Substitutions in a minibinder against TnpW

The target is the bacterial transposon-encoded protein TnpW.

Target sequence: MHEEKVTLKLDRYECGIIFHSLKDKRNQLLETNQDTELVEDVLMKVIEGMEQLPEKERKGRWHREER

Starting binder sequence: SAADEVNLEKAFGVPRRALRAVSARKLRRLRRARRRFLRLRRRARGGGASAAEIRRARRIFISRIIEIHEIVRRAMAAQ

Here is the predicted structure of the unmutated complex.
Amino acid sequence: MHEEKVTLKLDRYECGIIFHSLKDKRNQLLETNQDTELVEDVLMKVIEGMEQLPEKERKGRWHREER
Amino acid sequence: SAADEVNLEKAFGVPRRALRAVSARKLRRLRRARRRFLRLRRRARGGGASAAEIRRARRIFISRIIEIHEIVRRAMAAQ
């Protein structure tokens, strides 16, 4: 059976909002001795996505030659 | 290492200078936890690591990230 999935395009700041919200939820679940596995699954997706963000593009060698 | 610094800078918007609030020991623990998690996940593709081992390593890695994030947040908020 095919699972339905959504693709999102998020910048660093939007990912940070998601990370902080899920971190707070994980803390709440831990405080009430509830399972954190699903929240940790989503946290890892956000962390791995942020690790793959490129540095801002720079025209490093390009600026030597002047346009 | 540069890879660990990139992860924290990109993930949390924390400039490298703010990482001075975090001890070298905690940064080393983060690097080790990340390497262990990634190694176990890679091995799982060949059946060499159990789901429970991977989940435990993931939990530890996430805990290290959150711990460091909280330290930096407090340091940046202090007067």

All structures here are modelled, and every binding outcome is a prediction drawn from them rather than a measurement.

The first step is R55K, and the binder is predicted to bind the target as before. Arg55, in the binder's fourth helix, lies against target Glu37 and forms a salt bridge with it. Lysine gives up the close packing but keeps the positive charge and the salt bridge, which suggests that either basic side chain serves here. The starting design remains the template, the best design so far and the one on which the next substitution is made.

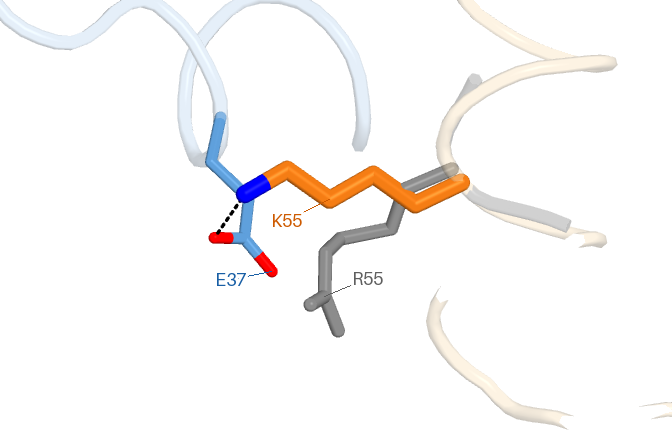
R55K beside target Glu37, with the old side chain in gray, the new one in orange and the target residue in blue. Each close-up shows one of several predicted models, with close polar atoms joined by dashes; only those that persist from model to model count as bonds in the text.

The I66L variant is expected to engage the target about as strongly as the template does. Binder Ile66, also in helix 4, rests against target Lys23 and Arg26, whose long side chains offer nonpolar surface below their charged tips. Leucine keeps both contacts and reaches target Phe19, while binder Arg58 loses its packing with target Glu40. The two isomers appear interchangeable, and the template keeps Ile66.

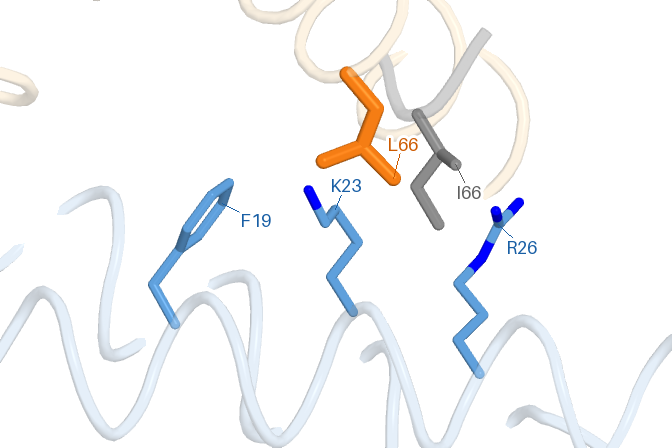
I66L with target Phe19, Lys23 and Arg26.

Variant F12L, modelled against the target, shows no real change in affinity. Phe12 in the binder's first helix meets the ring of target Phe19, whereas leucine makes no lasting contact with the target. The aromatic pairing therefore seems to contribute little. The template is unchanged.

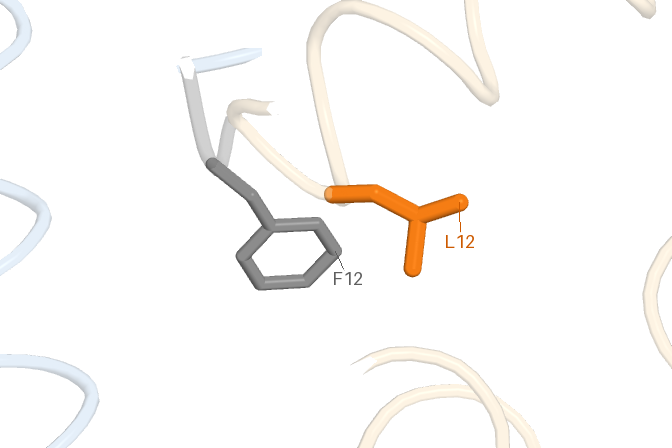
F12L, with the old binder laid onto the new pose and no target residue near enough to draw.

For F12I, the call is that predicted binding is flat. Isoleucine also gives up target Phe19 and only grazes target Met50, while binder Arg58 gains a salt bridge with target Glu40. With both aliphatic replacements tolerated, position 12 does not appear to need a ring, but neither offers an advantage and Phe12 stays.

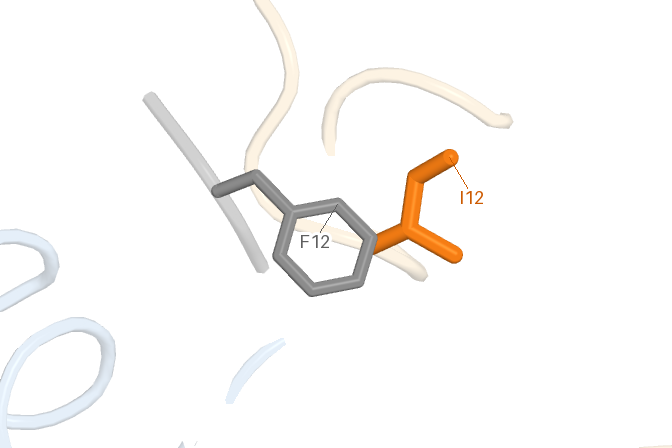
F12I, with the old binder overlaid on the new pose and no target residue within drawing range.

Against the target, the R59S form is predicted to perform better than the template. Arg59 in binder helix 4 forms a salt bridge with target Glu40. Serine replaces it with a hydrogen bond to Glu40 and adds hydrogen bonds to target Arg26 through both its side chain and its backbone. A short, neutral polar group may suit a spot shared by an acid and a base, since it can bond to the glutamate without bringing another positive charge near the target's arginine. R59S is carried into the template.

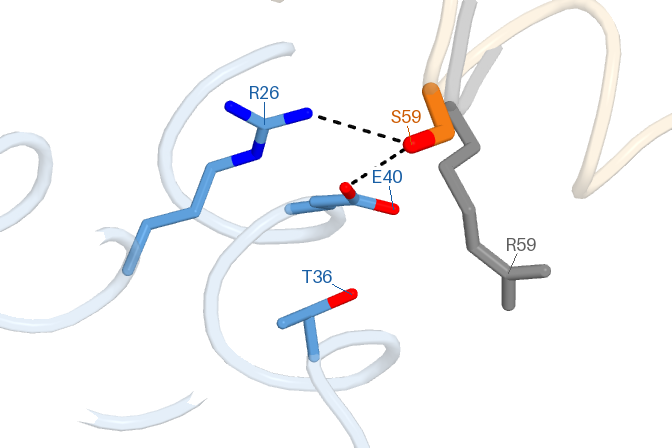
R59S with target Arg26, Thr36 and Glu40.

With I62E, the binder is predicted to bind the target far less readily. Binder Ile62 sits in the middle of helix 4, enclosed by target Arg26, Glu40, Leu43 and Met44. The glutamate variant cannot be placed on the target with any confidence, so its contacts are unknown. A likely cause is the cost of burying a carboxylate against leucine and methionine, close to the like charge of Glu40. The template keeps Ile62.

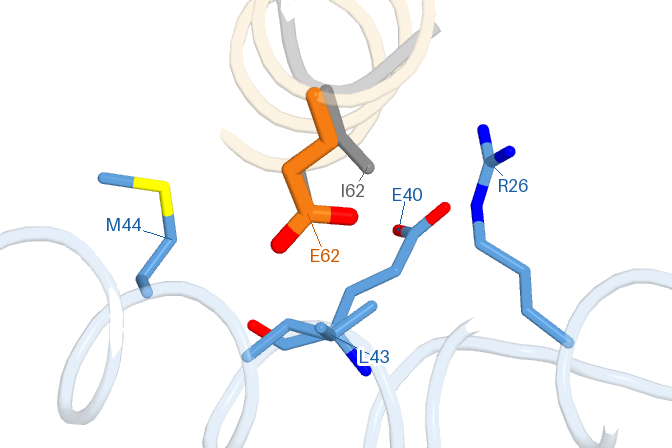
I62E, with the variant laid onto the earlier design's pose among target Arg26, Glu40, Leu43 and Met44.

The K10R/R73K variant engages the target, by prediction, about as strongly as the template does. In binder helix 1, Lys10 makes a backbone hydrogen bond to target Arg12. Arginine retains it, bonds to the backbone of target Leu53 and lies against target Glu55. In helix 4, binder Arg73 leans on target His20 and sits near the like charge of target Lys23, while lysine only brushes His20. The substitutions may each be neutral or may offset one another, and neither is kept.

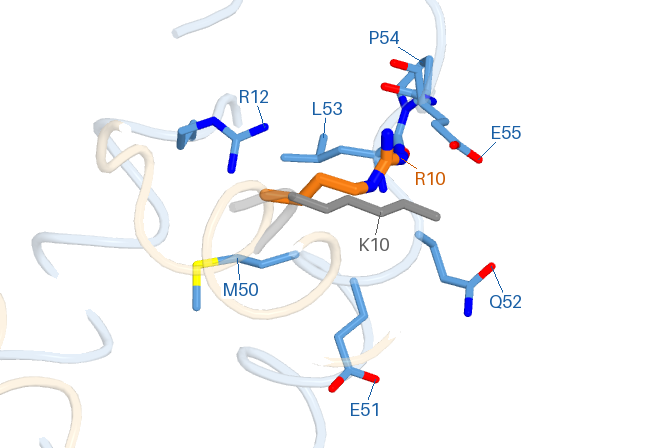
K10R with target Arg12 and the stretch from Met50 to Glu55.

Variant R16I gives essentially no change in computed affinity. Position 16 is in binder helix 2, and neither arginine nor isoleucine holds a contact with the target there. The pose does shift, and binder Ala11 and Phe12 come away from target Met50 at no apparent cost. The template stays as it is.

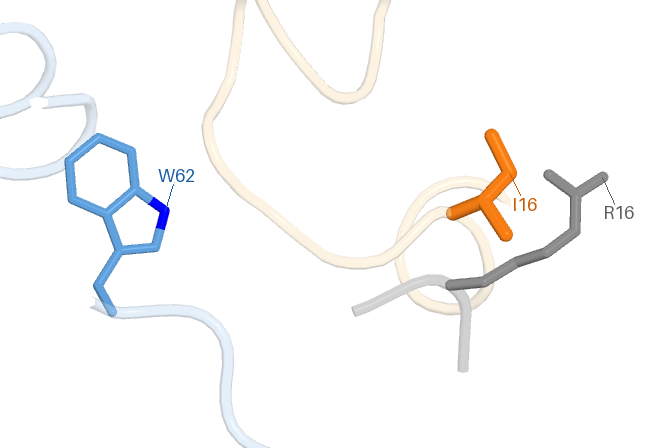
R16I with the target's Trp62.

The prediction for S59H is that binding is flat. Histidine hydrogen bonds to target Glu40 and packs against it, but lacks the bonds that binder Ser59 makes to target Arg26. Those bonds therefore may not be the main reason serine outranks arginine. What serine and histidine share is a shorter, largely uncharged side chain that can still bond to Glu40. Ser59 remains in the template.

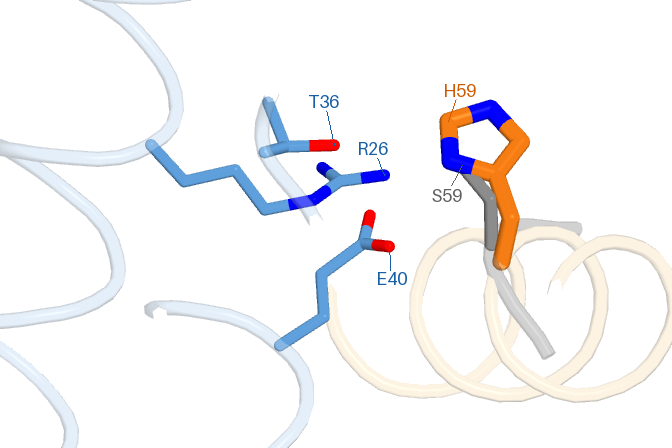
S59H with target Arg26, Thr36 and Glu40.

The G13N/H69Y form is modelled as performing better against the target than the template. Gly13, in the loop after binder helix 1, scarcely reaches target Arg12, while asparagine settles against it. In helix 4, binder His69 contacts target Phe19. Tyrosine keeps that contact, extends across target His20 and Lys23, and hydrogen bonds to His20. A larger ring with a hydroxyl plausibly suits this partly aromatic, partly polar patch, but both substitutions add contact and this step cannot divide the credit. Both enter the template.

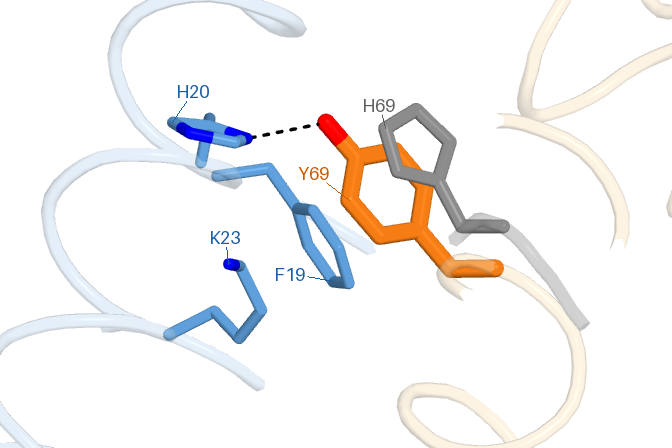
H69Y with target Phe19, His20 and Lys23.

Carrying R58A, the binder is expected to bind the target much less readily. Arg58 in binder helix 4 forms a salt bridge with target Asp41, hydrogen bonds to the backbone of target Glu37, and lies along target Glu40, Asp41 and Met44. Alanine leaves only a glancing contact with Met44, and binder Ser59 also loses its bonds to target Arg26. This acidic stretch of target helix seems to call for arginine's combination of reach, charge and hydrogen bond donors. Arg58 is retained.

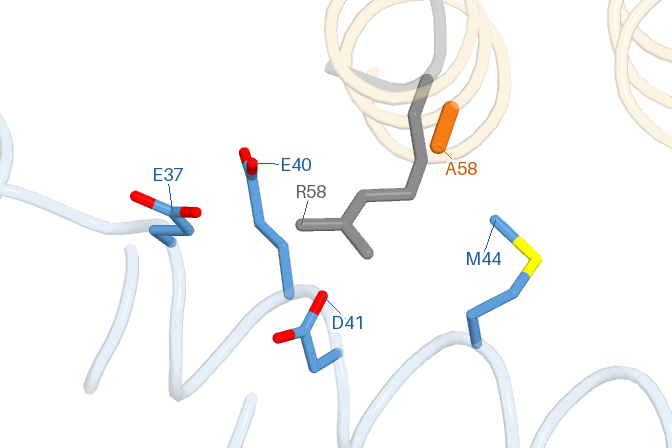
R58A with target Glu37, Glu40, Asp41 and Met44.

The Y69N variant is predicted to engage the target far less strongly than the template does. Where binder Tyr69 covers target Phe19, His20 and Lys23, asparagine hardly meets Phe19 and makes no hydrogen bond to His20. Binder Glu70 also stops packing against Lys23. Asparagine is polar but is probably too short to span this patch, and the template keeps Tyr69.

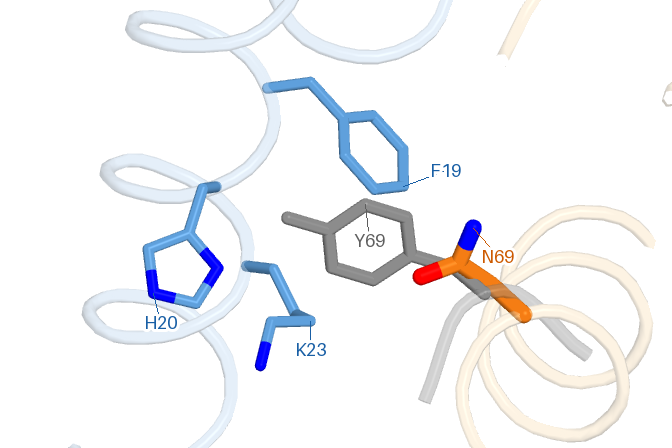
Y69N with target Phe19, His20 and Lys23.

Variant A11I/Y69M shows a loss in predicted affinity. In binder helix 1, Ala11 touches target Met50, and isoleucine adds contact with target Glu51. Methionine at binder position 69 still reaches target Phe19 and Lys23, but loses tyrosine's packing and hydrogen bond with target His20. Elsewhere, binder Phe12, Glu70 and Arg73 lose their packing with target Met50, Lys23 and His20, respectively. Uncovering His20 is a plausible cause, although this step alone does not separate the substitutions. The template is unchanged.

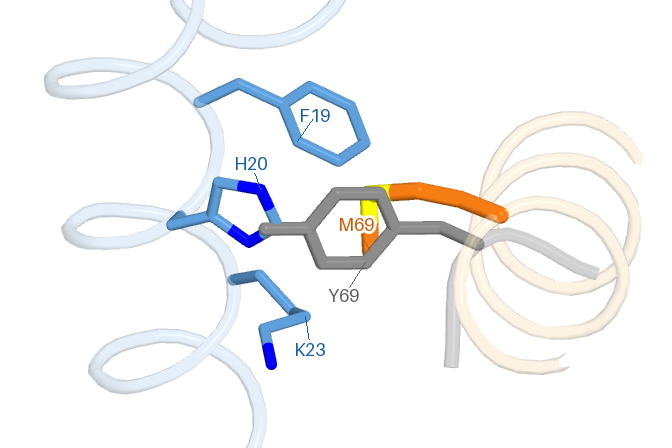
Y69M with target Phe19, His20 and Lys23.

For I62W, the call is that computed binding is down. Tryptophan keeps the contacts of binder Ile62 with target Arg26, Glu40, Leu43 and Met44, and spreads to target Phe19 and Ile47. Contacts around binder helix 1 rearrange as well. Asn7 and Lys10 gain contacts with target Glu51, and Ala11 with target Ile47, but Lys10 loses its hydrogen bonds to target Arg12 and the Glu51 backbone, and Phe12 leaves target Met50. Touching more of the target does not guarantee a better fit, and the indole may be too bulky for a site that isoleucine fills comfortably. Ile62 stays.

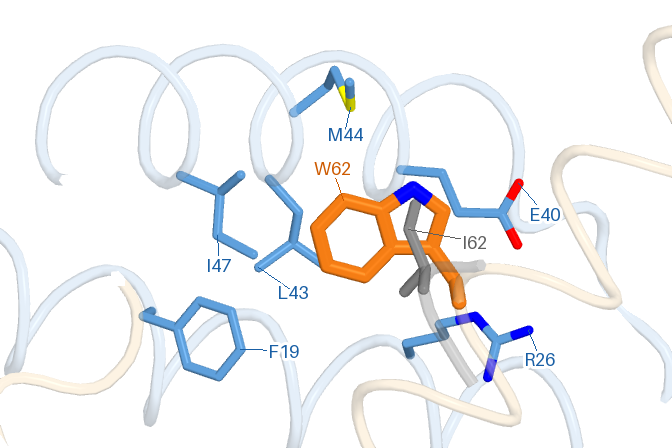
I62W with target Phe19, Arg26, Glu40, Leu43, Met44 and Ile47.

Against the target, the form with A11I alone is predicted to perform better than the template. Binder Ala11 rests on target Met50, whereas isoleucine lies against target Ile47 and Glu51. Binder Asn7 gains a backbone hydrogen bond to Glu51 and binder Lys10 packs against the same residue, while binder Phe12 lets go of target Phe19 and Met50. The larger, branched side chain probably seats helix 1 more snugly on this end of the target helix. The result also points to Y69M as the source of the loss in A11I/Y69M. A11I joins the template.

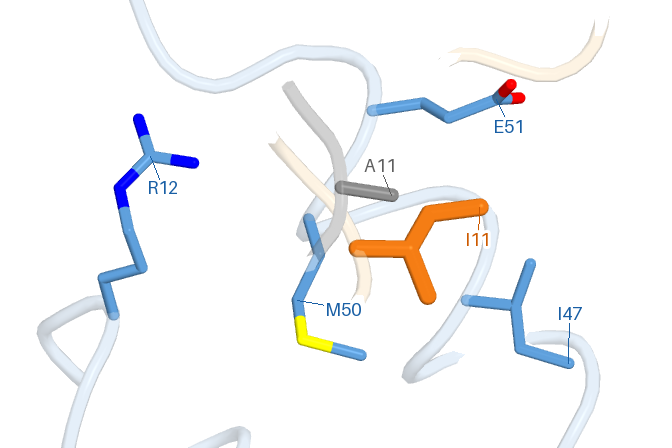
A11I with target Arg12, Ile47, Met50 and Glu51.

With R58W/R73Y, the modelled binder binds the target far less readily. Tryptophan at binder position 58 still covers target Glu40, Asp41 and Met44, but lacks arginine's salt bridge to Asp41 and its hydrogen bond to the backbone of target Glu37. Tyrosine at binder position 73 removes the like charge near target Lys23, but leaves target His20 and finds no stable partner. Binder Glu70 gains a hydrogen bond to target Asn27, and binder Asn7 loses its bond to target Glu51. Read alongside R58A, this suggests that bulk cannot replace the polar contacts of Arg58, though R73Y may share the blame. Neither substitution is kept.

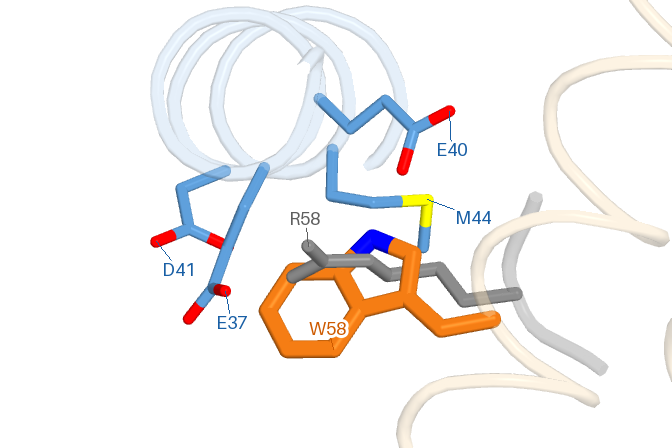
R58W with target Glu37, Glu40, Asp41 and Met44.

The S63Y variant is expected to engage the target less strongly than the template does. Ser63 in binder helix 4 hydrogen bonds to target Arg26. Tyrosine only skims that residue, and binder Ser59 loses its bonds to Arg26 too. Since S59H gives up the latter bonds without penalty, the cost more likely comes from losing the Ser63 bond as well, or from crowding by the ring. The template keeps Ser63.

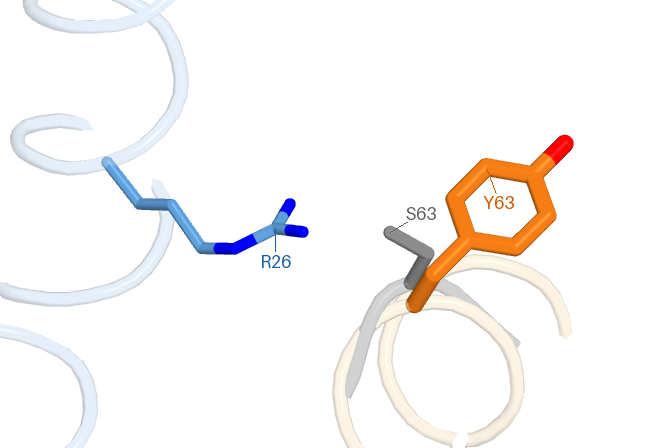
S63Y with target Arg26.

The best design of the series is the template carrying A11I/G13N/R59S/H69Y. It is predicted to bind far better than the starting design, and its interface is modelled with confidence.

Final binder sequence: SAADEVNLEKIFNVPRRALRAVSARKLRRLRRARRRFLRLRRRARGGGASAAEIRRARSIFISRIIEIYEIVRRAMAAQ

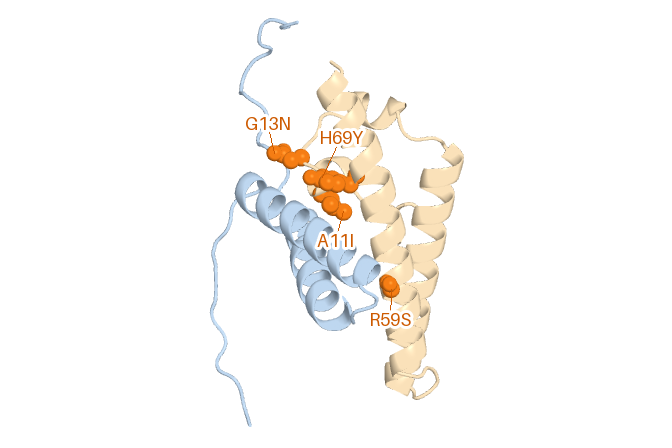
The whole final complex, with the target in pale blue, the binder in pale orange and the side chains that differ from the start as orange spheres.

The predictions favor a binder whose fourth helix carries the interface through positions 58, 62 and 69. They favor arginine at 58, pairing with target Asp41 and bonding to the Glu37 backbone. At 62 they favor a medium-sized hydrophobic residue such as isoleucine against target Leu43 and Met44, and at 69 a tyrosine that spans target Phe19, His20 and Lys23 and hydrogen bonds to His20. Around these, the preferred binder residues are serine or histidine at 59 for target Glu40, serine at 63 for target Arg26, and isoleucine at 11 for target Ile47 and Glu51. Binder Asn13 may help at target Arg12, but is never tested alone.

Binder positions 12, 16, 55 and 66 tolerate the substitutions tried, as do 10 and 73 when lysine and arginine are swapped together. The predictions disfavor a negative charge or a bulky ring at 62, the loss of arginine at 58, side chains at 69 that leave target His20 uncovered, and a large aromatic in place of the small hydrogen-bonding residue at 63.